# Reshaping a minibinder against a *Pseudomonas* EndoU domain

The starting design, an 81-residue minibinder, laid two helices and their connecting loop against an EndoU domain-containing protein from the *Pseudomonas aeruginosa* group.

Target: MGRFGLWVGKGGQAAKATPSADSLINLASNQRTQHILLGDATGGGHLWPGASGKTAFPASWNGDKVMHNVSDLATDPKASWIQLTGKPGAQFTTKGKPVRWAVEGGRDGVNIRVIVEPHGEGIITAY

Starting design: MKFPFKDEKEKIEEEQEKLLDEFDDRFEILVEIDLSNEEWAILTPMYAIFQAQFGAGNLKKMKKSLEEFEKFYDELIKKRQ

This is the structural model for those sequences.
């Protein structure tokens, strides 16, 4: 089941800071957007051509397009949703941390994966 | 005598939650360090099997699966440090 509770774009502010058209969305935070696109000490860096040793989204996807496809997938209840933490069906782990999910699906013929905390930070990473 | 499994079942559930916490703490770190597609392909079946074992209440299998995951986790962390 891909349904999540009230998960909203906690990172929508990043989309407002980009030169994207109004039809493109970004539900990730500024920090998570930077992680996904440019990378940081913990990893990331998937905007073409990719950080050293990292896979990259297609060269035809600029940063706004990457984050749009990531955001659209992260809110798609019909995508493949796999729970990664917590008891089956829980919103929070036994320690009270938001449960994490992997969401997989195709956008423009490319399979992508988004890690999401529906009751936490929202979009965590994508690749 | 009464059903001794009532008290033992509660102990099993508490231990299951501790094992799940150990898995969750490590998995939370792993997904933030940006796994390769190959690493992800190895991890997702491990997690799926562990969750099925948790749902079935199979403590022995959970312990074995966690041990296997911990070995792989240690390799992934060492590779990045």
């Amino acid at each position: 089941m891909g349904r999540f509770g009230l998960w909203v774009g906690k990172g929508g502010q990043a989309a407002k800071a980009t030169p994207s058209a109004d039809s493109l969305i970004n539900l990730a935070s500024n920090q998570r957007t930077q992680h996904i696109l440019l990378g940081d000490a913990t990893g990331g860096g998937h905007l073409w051509p990719g950080a050293s040793g990292k896979t990259a989204f297609p060269a035809s996807w600029n940063g706004d397009k990457v984050m749009h496809n990531v955001s659209d997938l992260a809110t798609d209840p019909k995508a493949s949703w796999i729970q990664l933490t917590g008891k089956p069906g829980a919103q929070f782990t036994t320690k009270g941390k938001p449960v994490r999910w992997a969401v997989e699906g195709g956008r423009d013929g490319v399979n992508i994966r988004v890690i999401v905390e529906p009751h936490g930070e929202g979009i965590i990473t994508a690749y | 005598m009464k059903f001794p499994f009532k008290d033992e079942k509660e102990k099993i559930e508490e231990e299951q939650e501790k094992l799940l916490d150990e898995f969750d703490d490590r998995f939370e770190i792993l997904v933030e360090i940006d796994l390769s597609n190959e690493e992800w392909a190895i991890l997702t079946p491990m997690y799926a099997i562990f969750q099925a074992q948790f749902g079935a209440g199979n403590l022995k299998k959970m312990k074995k699966s966690l041990e296997e995951f911990e070995k792989f986790y240690d390799e992934l962390i060492k590779k990045r440090q």

The binder's acidic first helix ran along the target loop bearing K87, K95, K97 and R100. Its connecting loop reached target H46 and K54, while its second helix set W40 against the target's strands and Y47 beside target L84. All structures and binding outcomes here were computed, not measured.

## E17->D + Y47->Q

Binder E17 formed a salt bridge with target K87, and binder Y47 lay along target Q83, L84 and T85, hydrogen-bonding to their backbone. The variant's predicted grip neither tightened nor loosened appreciably, so the start remained the working design. D17 kept the salt bridge, but Q47 only grazed the target. The contacts do not explain why losing the ring cost so little.

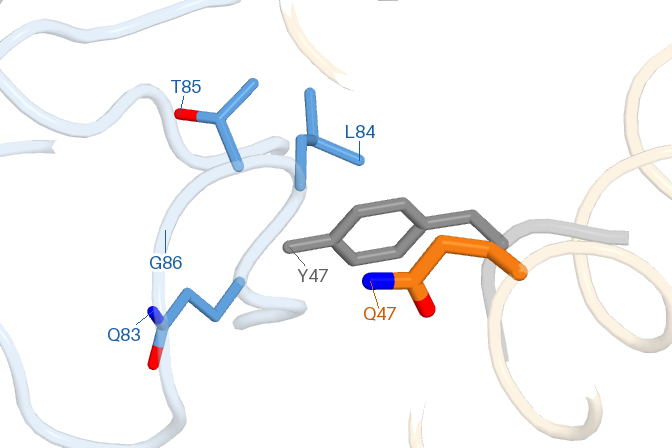
Y47->Q beside target Q83, L84, T85 and G86, with the old side chain gray, the new one orange and target residues blue. Throughout, dashed lines are the polar contacts of just the one model drawn; the text counts only contacts that most of the models share.

## D21->T + N37->Y

Binder D21 hydrogen-bonded to target T94, and binder N37 to target R113. Following these replacements, the modelled complex was less stable, and they were dropped. The variant could not be placed reliably, so lost hydrogen bonds are only a possible explanation.

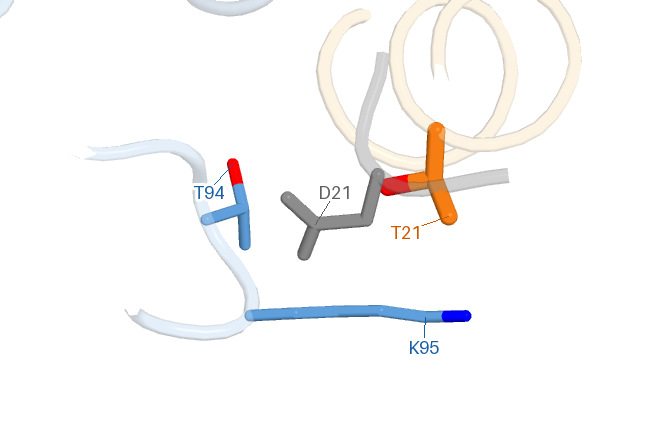
D21->T near target T94 and K95.

## L20->Y + W40->L

Binder L20 rested on target G86 and K87. Binder W40 covered target L84, A102, R113 and I115 and hydrogen-bonded to E104. This pair made predicted binding weaker and was discarded. No dependable pose emerged, though leucine may have been too small for the surface tryptophan had covered.

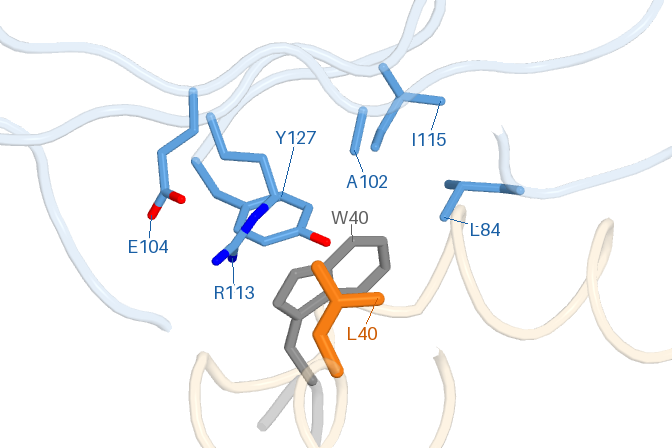
W40->L among target L84, A102, E104, R113 and I115.

## W40->F + Q51->A

This step revisited binder W40 and shortened binder Q51, which hydrogen-bonded to the target's G86 backbone and touched P88. Predicted binding was enhanced, and the variant became the working design. F40 contacted target I82, L84, A102, E104 and R113, while A51 still met P88. Both side-chain hydrogen bonds were gone, suggesting that nonpolar fit mattered more here, although neither replacement was tested alone.

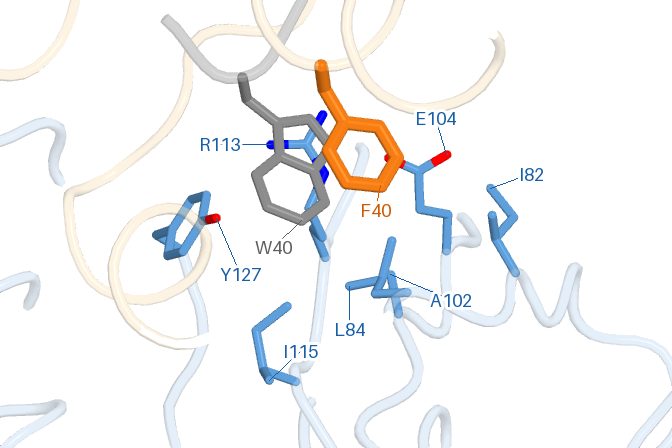
W40->F against target I82, L84, A102, E104 and R113.

## P4->L + V31->T

Binder P4 had no lasting target contact, while binder V31 touched target L84 and I115. Against the working design, this variant won on predicted affinity and was carried forward. L4 stayed clear of the target. T31 kept those nonpolar contacts and hydrogen-bonded to target R100, which binder E32 now also leaned against. Threonine offers valine's shape with a hydroxyl, a plausible advantage beside arginine, but L4 may have contributed indirectly.

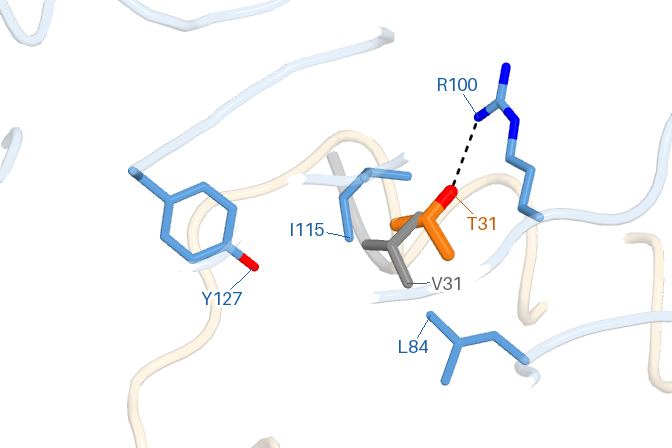
V31->T beside target L84, R100 and I115.

## L35->M + F40->R

By now the backbone of binder L35 hydrogen-bonded to target R113 and Y127, near the patch under binder F40. The variant's predicted grip loosened sharply, and it was set aside. M35 had no consistent contact, and R40 touched target Y127 while bringing its positive charge close to R113. Repulsion, lost packing and a disturbed loop could all have contributed.

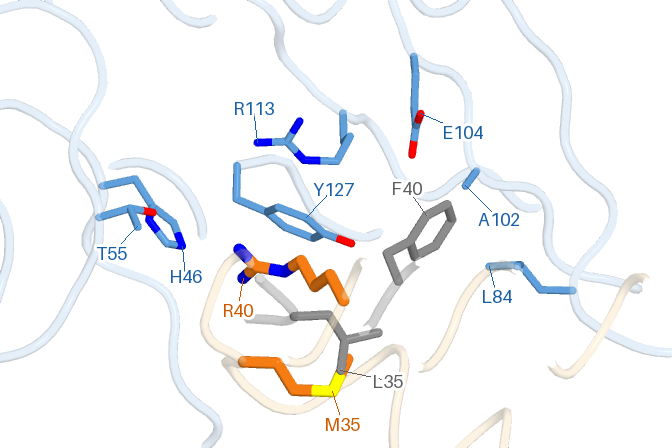
F40->R + L35->M near target L84, A102, E104, R113 and Y127.

## I33->V + F40->Q

Binder I33 only brushed target Y127, whereas binder F40 spanned the patch around target L84 and A102. The modelled complex became far less stable, so neither change was kept. V33 brushed Y127 as before, but Q40 retained only R113. The likelier cause was replacing a broad ring with a flexible polar side chain.

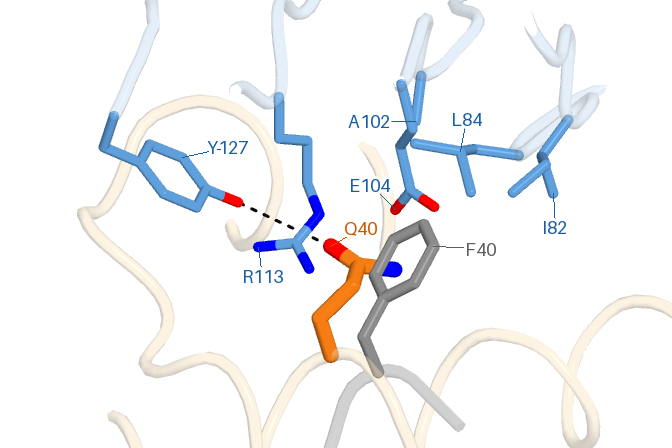
F40->Q facing target I82, L84, A102, E104 and R113.

## D34->P + F54->Y

Binder D34 hydrogen-bonded to target H46 and paired with target K54, while binder F54 lay against target K87. These replacements made predicted binding essentially no different, and the working design stood. P34 rested against H46 and Y127, and Y54 added a hydrogen bond to K87. The new contacts may have offset the aspartate's lost polar ones.

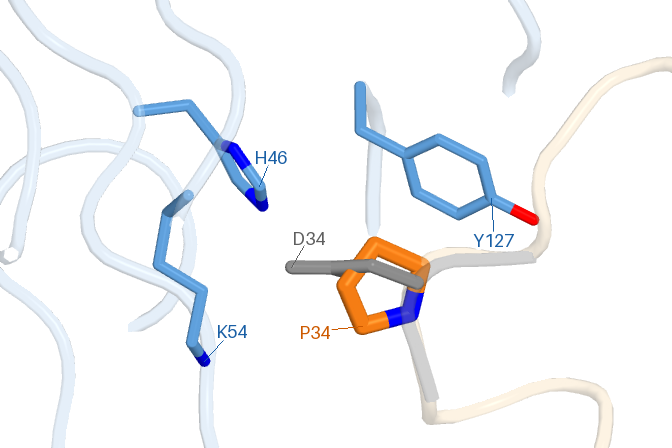
D34->P beside target H46, K54 and Y127.

## E17->A + F54->Y

Binder E17 paired with target K87 and touched T94, and binder F54 met the same lysine. Predicted binding was practically unaltered, and the pair was not adopted. A17 lost the salt bridge, while Y54 again hydrogen-bonded to K87. Either the bridge was worth little or the hydroxyl compensated.

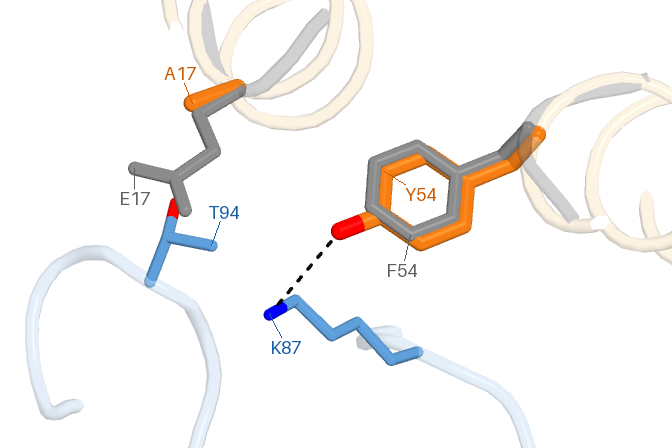
E17->A + F54->Y around target K87 and T94.

## I33->Y + L35->K

Both replacements fell in the binder's loop, where I33 skimmed target Y127 and the L35 backbone held R113 and Y127. The variant lost heavily on predicted affinity and was dropped. Y33 gained nothing, K35 contacted Y127 but not R113, and binder F40 lost touch with target L84. Altering the loop may have shifted the neighbouring aromatic contact.

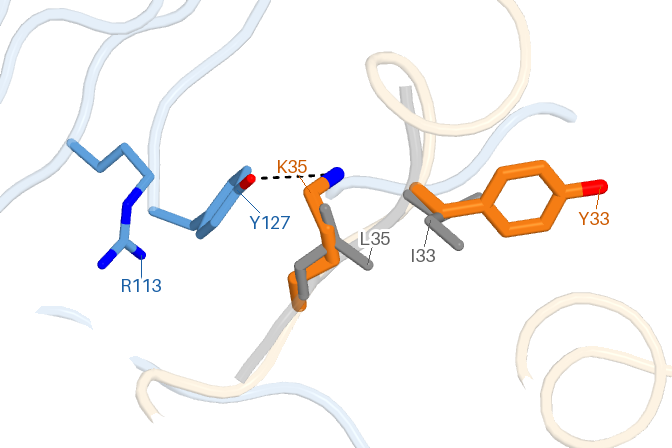
L35->K + I33->Y near target R113 and Y127.

## L20->Y + F50->L

Binder L20 still sat against target G86 and K87, and binder F50 made no regular target contact. The predicted grip tightened, giving a new working design. Y20 kept leucine's contacts and hydrogen-bonded to the G86 backbone, while L50 stayed off the interface. That bond is a plausible contributor, though nearby contacts also shifted. The result suggests that W40->L was the liability when Y20 first appeared.

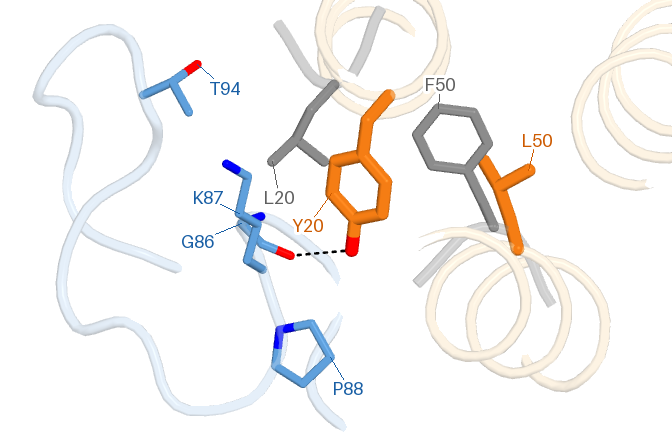
L20->Y + F50->L with target G86, K87, P88 and T94.

## Y20->D + T31->Q

Binder Y20 held the target's G86 backbone, and binder T31 sat against target L84 and R100. The complex was predicted to be much less stable, and the working design stayed. No trustworthy placement was found. Aspartate may have lacked tyrosine's reach and surface, or glutamine may have crowded a site suited to valine and threonine.

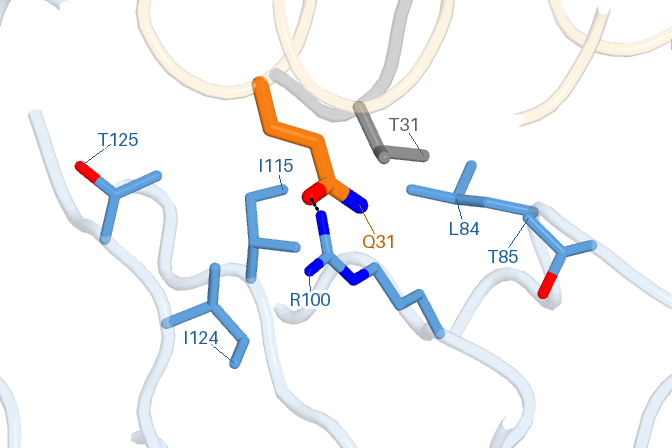
T31->Q near target L84, T85, R100 and I115.

## E17->R + L35->R

Binder E17 paired with target K87, and the binder's L35 backbone bonded to target R113 and Y127. The two arginines made predicted binding far weaker and were rejected. The pose was uncertain, but both would add positive charge near basic target residues.

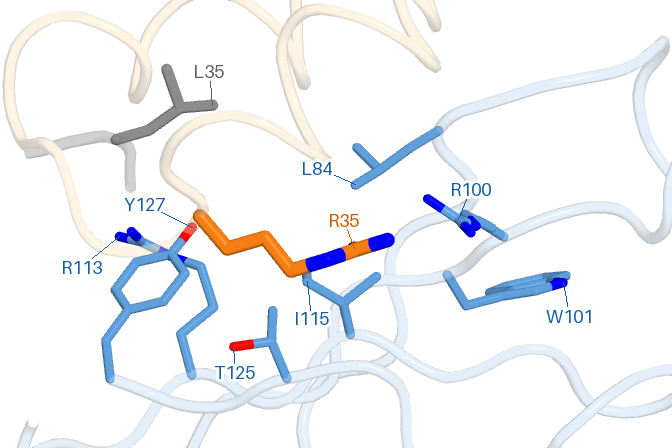
L35->R, with the variant laid onto the earlier design's pose, near target R100, R113, I115 and Y127.

## D34->S + F54->E

Binder D34 engaged target H46, K54 and Y127, and binder F54 leaned on target K87. Predicted binding was reduced, so the pair was left behind. S34 kept only Y127, while E54 formed a salt bridge with K87. Unlike proline, serine lost H46 altogether, which may have mattered, as may the loss of the ring at binder position 54.

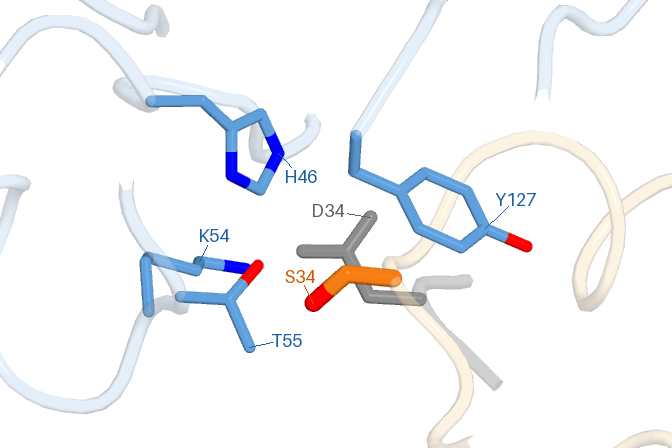
D34->S near target H46, K54 and Y127.

## L43->F + F54->Y

Binder L43 had no persistent target contact, and binder F54 still lay on target K87. This variant won on predicted affinity and became the working design. F43 reached target L84, while Y54 contacted K87 without its earlier hydrogen bond. Since F54->Y had appeared in two level results, the added ring on L84 is the likelier contributor, although it was never isolated.

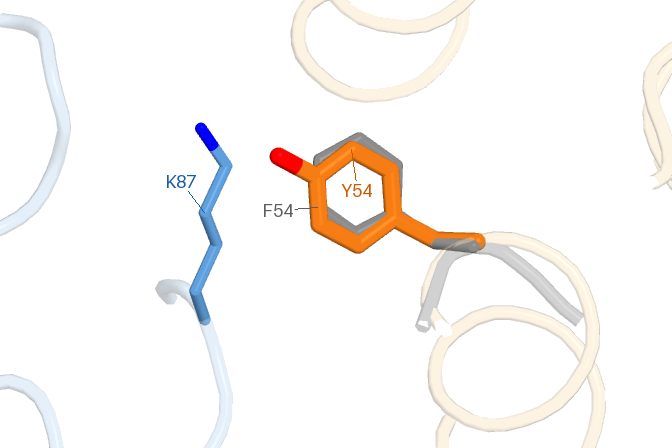
F54->Y beside target K87.

## E28->Q + L35->W

Binder E28 touched target T85 and formed a salt bridge with K97, while binder L35 supplied its backbone hydrogen bonds. The predicted grip loosened greatly, and the variant was discarded. Q28 touched K97 without the charge pairing. W35 kept the backbone bonds and reached target L84, which binder F43 no longer touched. The lost bridge or competition between the rings could be responsible.

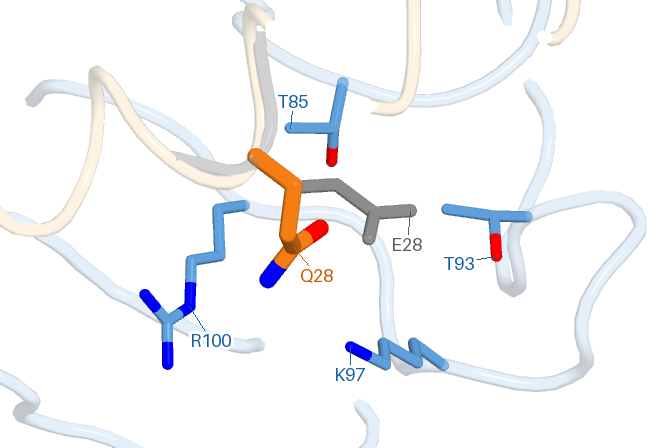
E28->Q near target T85, T93, K97 and R100.

## The resulting design

The best design carried P4->L + L20->Y + V31->T + W40->F + L43->F + F50->L + Q51->A + F54->Y. It was predicted to bind far better than the start, with a confidently modelled interface.

Final design: MKFLFKDEKEKIEEEQEKLYDEFDDRFEILTEIDLSNEEFAIFTPMYAILAAQYGAGNLKKMKKSLEEFEKFYDELIKKRQ

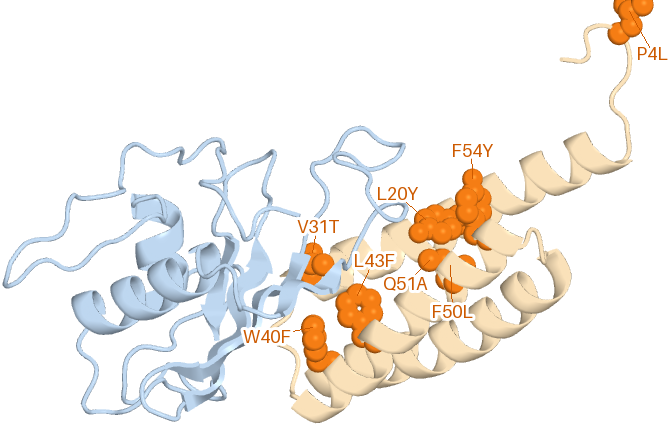
The final complex, with the target pale blue, the binder pale orange and side chains that differ from the start as orange spheres.

## What this target wants

The predictions favor aromatic cover around target I82, L84 and A102, with phenylalanine at binder positions 40 and 43. Variants with leucine, glutamine or arginine at 40 all fared worse. They also favor tyrosine at binder 20, reaching the target's G86 backbone, and a compact threonine at 31, beside target R100.

Leucine at binder 35 is best preserved, in the loop whose backbone meets target R113 and Y127. Every variant replacing it fell sharply, though each carried a second change and the contacts offer no single explanation.

The best model kept binder D25, E28, E32 and D34 opposite target K95, K97, R100 and K54, respectively. Binder positions 17 and 47 looked more forgiving, and 34 tolerated proline in one pairing. Above all, the predictions argue against stripping the ring from binder position 40 or adding positive charge near target R113.